# Nanobody changes against an AP2-like integrase N-terminal domain

A loop isoleucine was the most distinctive residue of this site, touched by four residues of the starting nanobody. It belongs to the target, an AP2-like integrase N-terminal domain-containing protein from Lactobacillaceae. All structures and binding outcomes here were computed by a model, not measured.

Target sequence: MLFFGNHGDYEVTCKFLDKKGQRIAKKRICHNVSKKEARDGMMNYITNQFSESIDIAHPIKVVAKPTTSR

Starting nanobody: QVQLQESGGGLVQAGGSLRLSCAASGRTSSTLSIGWFRQAPGKEREFVATIFLSGGGTYYTDSVKGRFTISRDNAKNTVYLQMNSLKPDDTAVYYCAARTTFVGALADPESYQYWGQGTQVTVSS

Computed backbone of the complex, before any changes:
Amino acid sequence: MLFFGNHGDYEVTCKFLDKKGQRIAKKRICHNVSKKEARDGMMNYITNQFSESIDIAHPIKVVAKPTTSR
Amino acid sequence: QVQLQESGGGLVQAGGSLRLSCAASGRTSSTLSIGWFRQAPGKEREFVATIFLSGGGTYYTDSVKGRFTISRDNAKNTVYLQMNSLKPDDTAVYYCAARTTFVGALADPESYQYWGQGTQVTVSS
């Protein structure tokens, strides 16, 4: 059983530490995607925008929640 | 339930190149990233590089930036580490590891749930 038809809207939050010691939180709304696609899309966004800024020795956390927001 | 197999290690002269492969099998659909760690005799296991399997992001420890390139071939479920301009300090057992959670530090071995058995890289002067 595959669940490729479970598309919806997700609010995705990513929290990380930058190399200057600042706590960064980014939030995006992802439309018409699976939960996996929403989390993968967030990591792609974070990598493209912040890859050299991320302190890779500190935890990264990505959470996706269903939402009806635009 | 992820099995990882490294290959491509060996003996190489300083300044040379080597490509390591990490073939993933089993239930790989939950794998978020595959990384490389290395351990020299008498030292702790250290982070080298990691790549996210969706989205294409890559991360490196500072000492290998510009010399090593991590890449993936999704059709083969394989991750590569291209190692150029090798130095004797790069001598170590290289391990690939799979991360299946969205929590934890990218450079922390404890963030990785599945590990290969390692491949020896020896760089002579």

Numbering is sequential along each chain, with no antibody scheme. The isoleucine, target I56, met binder F47 (framework), Y59 (CDR2), L106 and A107 (CDR3). CDR2 also lay against the target helix carrying D40, M43 and T47, while CDR3 formed backbone hydrogen bonds with target I56, I60 and V62. Each mutant was compared with the working design, the best up to that point.

## G55L+G104N

G55L+G104N appeared detrimental to predicted binding and was dropped. In CDR2, G55 had grazed target N44; in CDR3, G104 had shared a backbone hydrogen bond with target I60. The mutant could not be placed reliably. Either larger side chain may have crowded the interface.

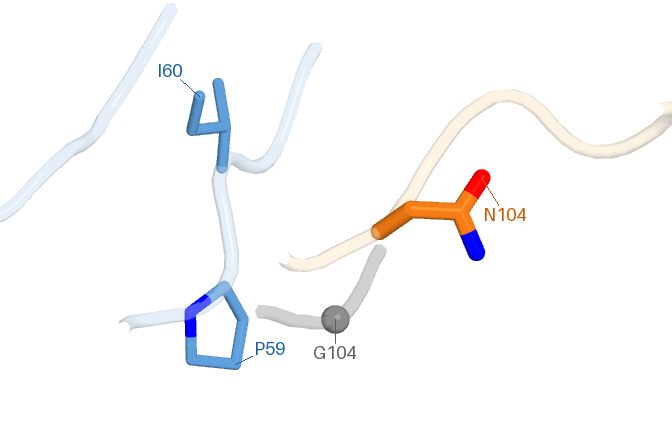
G104N near target P59 and I60, with the old side chain gray, the new one orange and target residues blue. In every panel, a dashed line is a polar contact in that particular model; the text counts only contacts that most of the models share.

## G55N+G57I+T100V

With G55N+G57I+T100V, predicted affinity rose sharply, and this became the working design. Both CDR2 glycines had only brushed the target helix. Now N55 hydrogen-bonded to target T47 and N48, and I57 rested against T47. Binder S54 and Y59 gained hydrogen bonds to target N44 and the S51 backbone, respectively. CDR3 position 100 had no lasting contact either way. A better fit to the polar helix face was a plausible cause, though no change was isolated.

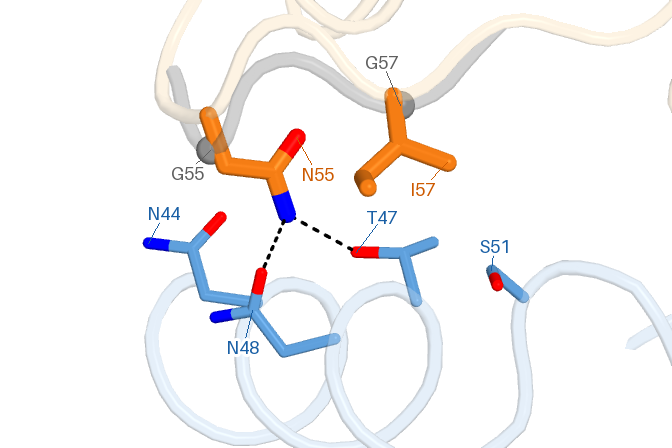
G55N and G57I by target N44, T47, N48 and S51, with the old binder laid onto the new pose.

## S54V+S111T

As a binder, S54V+S111T was predicted to be inferior to the working design and was not kept. Valine lacks the hydroxyl with which CDR2's S54 had bonded to target N44, and it only skimmed that residue. Binder N55 picked up a bond to N44, but F102 lost its backbone bond to target V62. Position 111, in CDR3, stayed clear of the target.

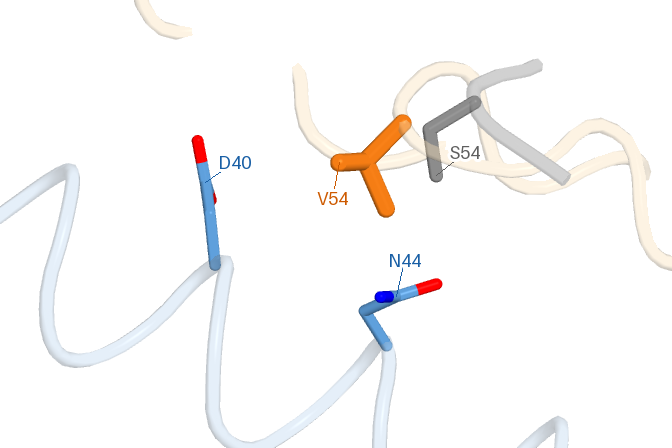
S54V beside target D40 and N44.

## I34M+V103G

I34M+V103G likely favored complex formation in the model, and both changes were carried forward. CDR1 position 34 had no sustained target contact. In CDR3, V103 had leaned on target K61, whereas G103 just grazed I60, and neighboring F102 lost its contacts with target V62. These losses did not explain the gain; glycine may have let the loop relax.

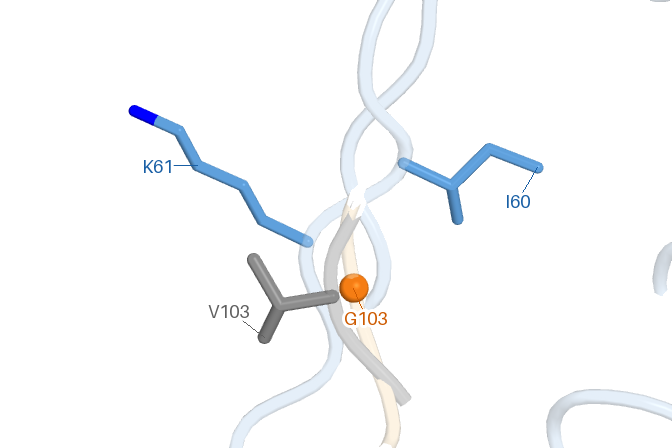
V103G near target I60 and K61.

## N55D+A105Y+L106Y

N55D+A105Y+L106Y lowered predicted affinity steeply and was discarded, with no reliable complex emerging. Aspartate put a charge where N55 had bonded to target T47 and N48. In CDR3, A105 had sat against target A57 and H58, and L106 against I56 and I60. Two tyrosines may have been too bulky for that loop, though any of the three changes could have been responsible.

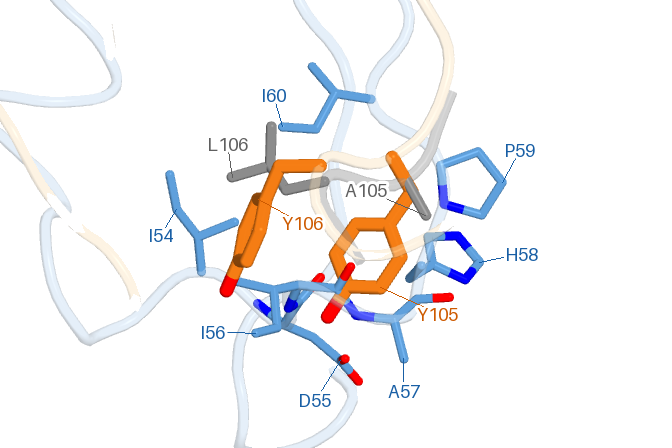
A105Y and L106Y along the target loop from I54 to I60, with the mutant laid onto the earlier design's pose.

## F52K+A105S

F52K+A105S appeared highly detrimental to modelled binding and was set aside. The CDR2 ring of F52 had covered target M43 and T47, and A105 had touched target A57 and H58. No dependable pose was found. Burying a charged lysine against methionine would be costly, but the serine's share was unknown.

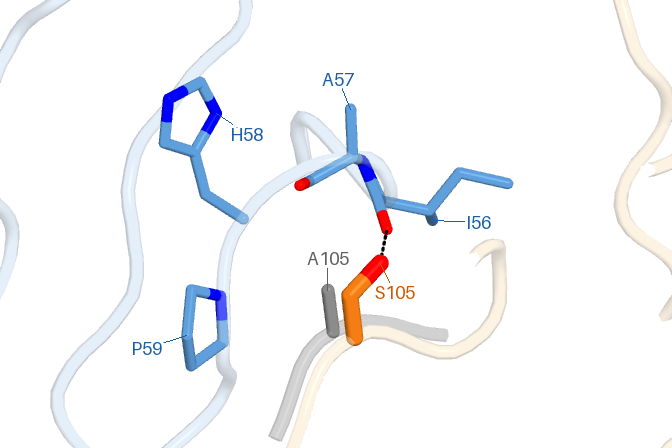
A105S near target I56, A57, H58 and P59.

## S54V

With S54V alone, affinity was expected to decrease, so serine stayed. Valine pressed against target N44 but could not replace the hydrogen bond. Together with the earlier double mutant, this suggested that a small polar residue suited the spot better than a branched hydrophobic one.

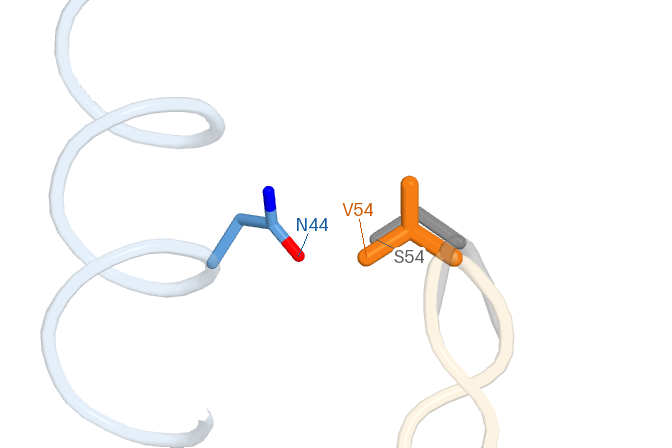
S54V next to target N44.

## S111T+Q113D

S111T+Q113D made the binder far superior in the prediction and became the working design. Neither CDR3 position held a target contact before or after. Elsewhere, binder N55 gained a bond to the target N44 backbone and I57 reached target N48, while S54 lost its bond to N44. The effect was presumably indirect, perhaps through loop shape or charge.

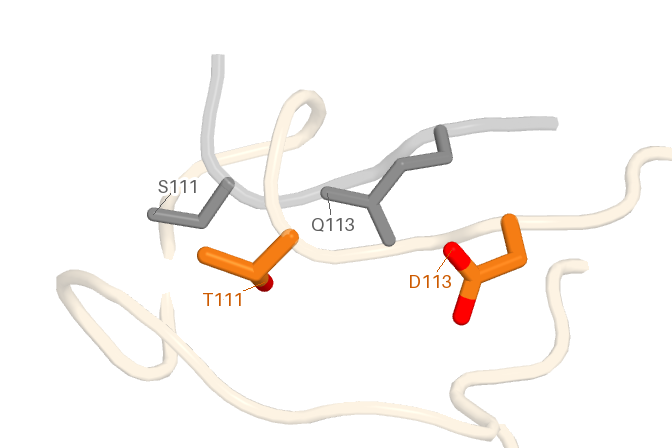
S111T and Q113D, with no target residue close enough to draw.

## R99L

R99L likely favored complex formation, according to the model, and was kept. Neither arginine nor leucine engaged the target from the base of CDR3. Binder F102 regained its packing against target V62, while Y59 lost contact with target I54. Leucine may have seated the loop better, or removing a positive charge may have suited this lysine-rich target.

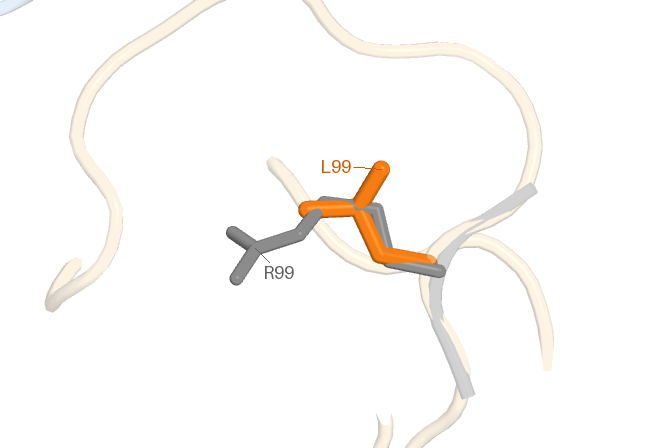
R99L, with no target residue near enough to show.

## S30P+L32Y

S30P+L32Y cut predicted affinity heavily and was rejected. In CDR1, the S30 backbone had bonded to target K36, and P30 made only glancing contact. L32 had lain against target D40 and M43; Y32 hydrogen-bonded to D40 and spread over M43, N44 and T47. Meanwhile, binder N55, I57 and Y59 each lost a helix contact, suggesting that the larger ring displaced CDR2, although proline may also have contributed.

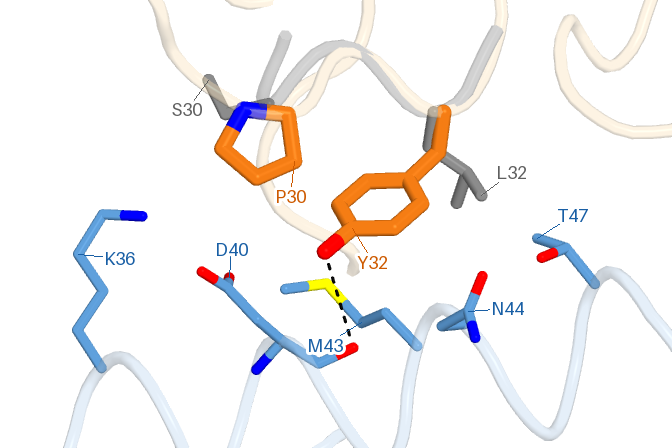
S30P and L32Y by target K36, D40, M43, N44 and T47, with the old binder laid onto the new pose.

## I57V

I57V appeared inconsequential for predicted binding, and isoleucine was retained. The shorter CDR2 side chain still met target T47 but no longer reached N48, so that extra contact seemed dispensable.

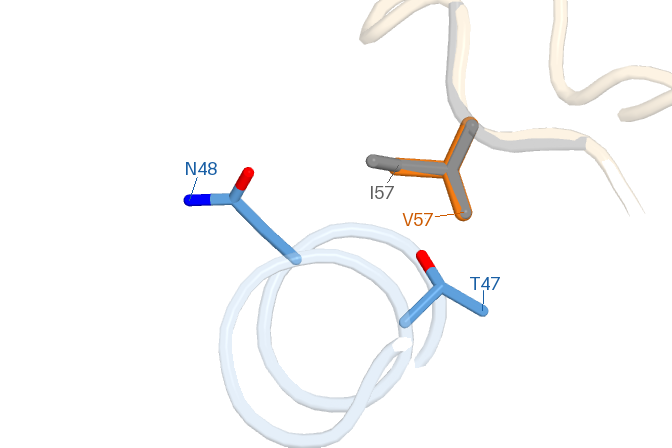
I57V beside target T47 and N48.

## L32G+G103Q+L106R

With L32G+G103Q+L106R, expected affinity fell sharply, and the working design stood. G32 gave up the packing against target D40 and M43. R106 kept its hold on target I56 but lost I60, and brought charge into a hydrophobic patch. Q103 gained contact with target K61 and a bond to the V62 backbone, which apparently could not offset the losses.

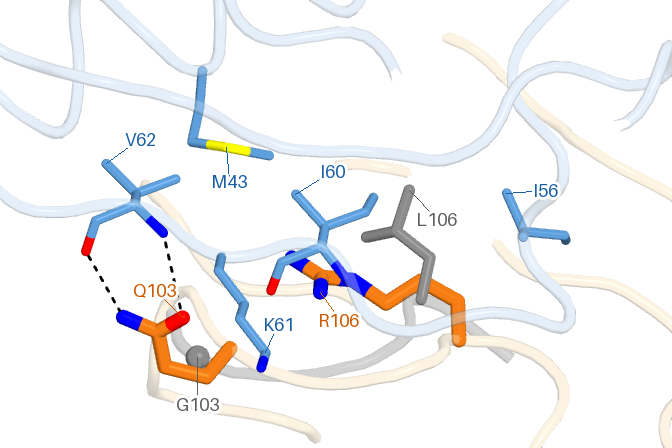
G103Q and L106R near target M43, I56, I60, K61 and V62.

## S30G+A107L

S30G+A107L left the binder on par with the working design in the model and was not adopted. G30 preserved the bond to target K36, and L107 the bond to target I56. Both bonds used the binder's backbone, which may explain the tolerance. L107 also reached target A57, while binder L106 lost contact with target I60.

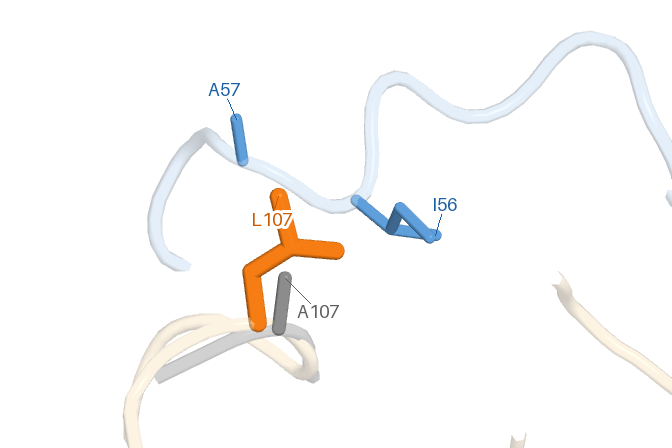
A107L beside target I56 and A57.

## F102S+G104I

F102S+G104I strongly disfavored complex formation in the prediction and was dropped. F102 had nestled among target M43, I60 and V62; serine abandoned all three, touching R39 and bonding to D40 instead. I104 kept the backbone bond to target I60, but binder A105 and A107 lost their packing on the target loop. A vacated hydrophobic patch and a crowded CDR3 were both plausible causes.

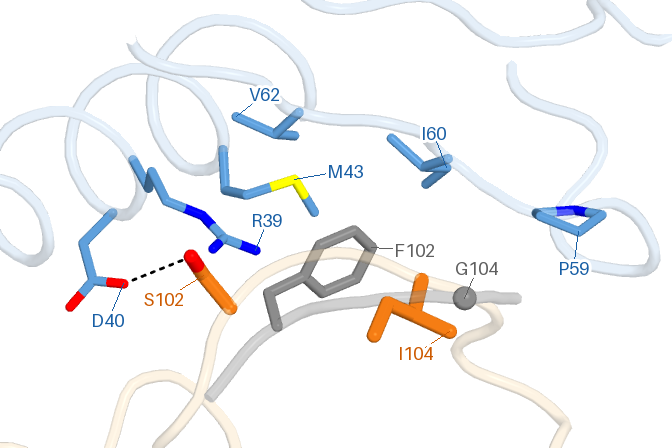
F102S and G104I near target R39, D40, M43, P59, I60 and V62.

## N55G+F102Y

N55G+F102Y lowered predicted affinity and was not kept. Glycine erased the N55 bonds to target T47 and the N44 backbone. Y102 still covered target M43 and I60 and added a bond to the I60 backbone, but lost V62. Either loss could have accounted for the decline.

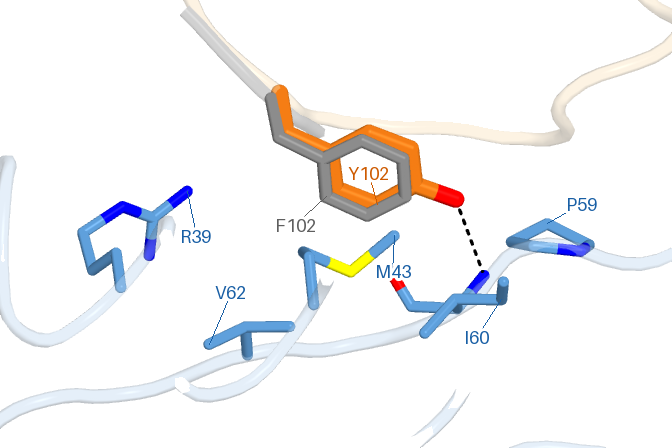
F102Y near target R39, M43, I60 and V62.

## Y59H+F102M+A105F

Y59H+F102M+A105F appeared severely detrimental to computed binding and was discarded. Y59 had spanned target T47, S51 and I56 and bonded to the S51 backbone, a reach histidine probably could not match. Methionine removed the ring facing target M43, I60 and V62, and phenylalanine added bulk where alanine had met target A57 and H58. Without a trustworthy pose, these effects could not be separated.

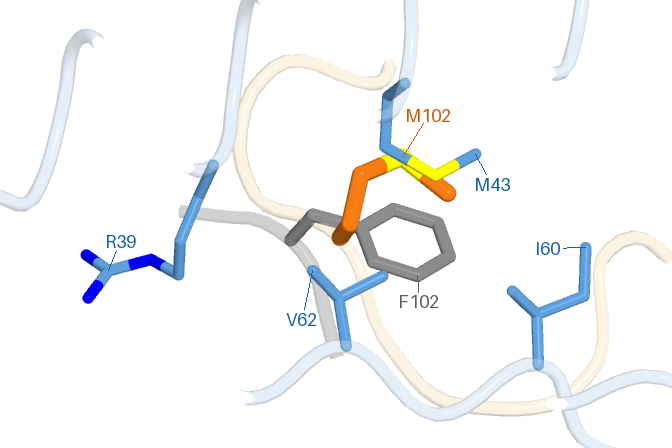
F102M near target R39, M43, I60 and V62.

## L106W

With L106W, affinity was predicted to decrease, so leucine remained. Tryptophan kept the contacts with target I56 and I60 and added M43, T47 and I54. However, binder S30 and V100 lost their backbone bonds to target K36, and I57 lost target N48. Despite some new CDR2 hydrogen bonds, the large ring seemed to shift the binder into a poorer fit.

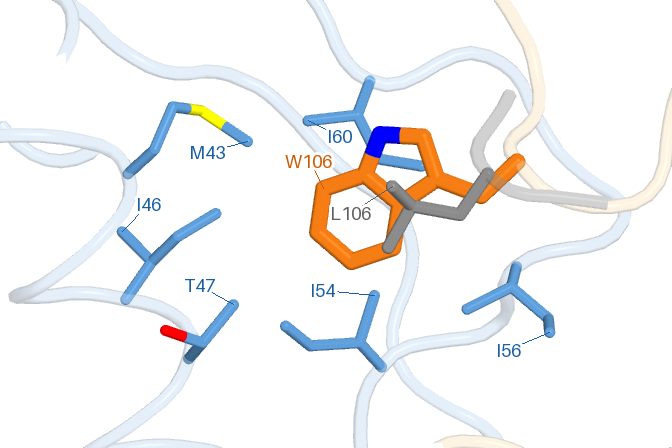
L106W among target M43, I46, T47, I54, I56 and I60.

## The resulting design

The best design overall carried I34M+G55N+G57I+R99L+T100V+V103G+S111T+Q113D. It was predicted to bind far better than the start, with a confidently modelled interface.

Final sequence: QVQLQESGGGLVQAGGSLRLSCAASGRTSSTLSMGWFRQAPGKEREFVATIFLSNGITYYTDSVKGRFTISRDNAKNTVYLQMNSLKPDDTAVYYCAALVTFGGALADPETYDYWGQGTQVTVSS

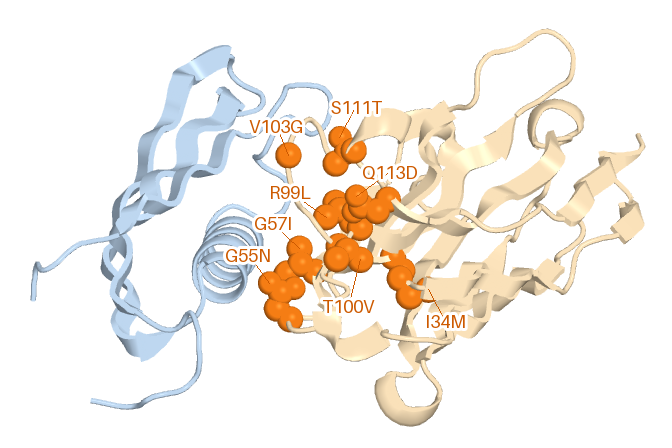
The whole final complex, with the target pale blue, the binder pale orange and side chains that differ from the start as orange spheres.

## What the target wanted

The predictions favored hydrophobic side chains of matched size over target M43, I56, I60 and V62: binder L32, F47, F52, F102 and L106. Along the target's polar helix face, they favored a small polar residue at binder position 54, asparagine at 55, isoleucine or valine at 57, and tyrosine at 59.

Binder G104, L106 and A107 paired with the target loop through their backbones. Small residues at 103 to 105 accompanied the best predictions, while 107 accepted leucine. Away from the interface, L99 and the pair of T111 and D113 were also favored.

The things to avoid were valine at 54, tryptophan at 106 and, on the weaker evidence of combined changes, charge at 52 or 106, bulk at 32, 104 or 105, and loss of the ring at 102. Extra contacts did not reliably improve predicted binding, particularly when existing ones were displaced.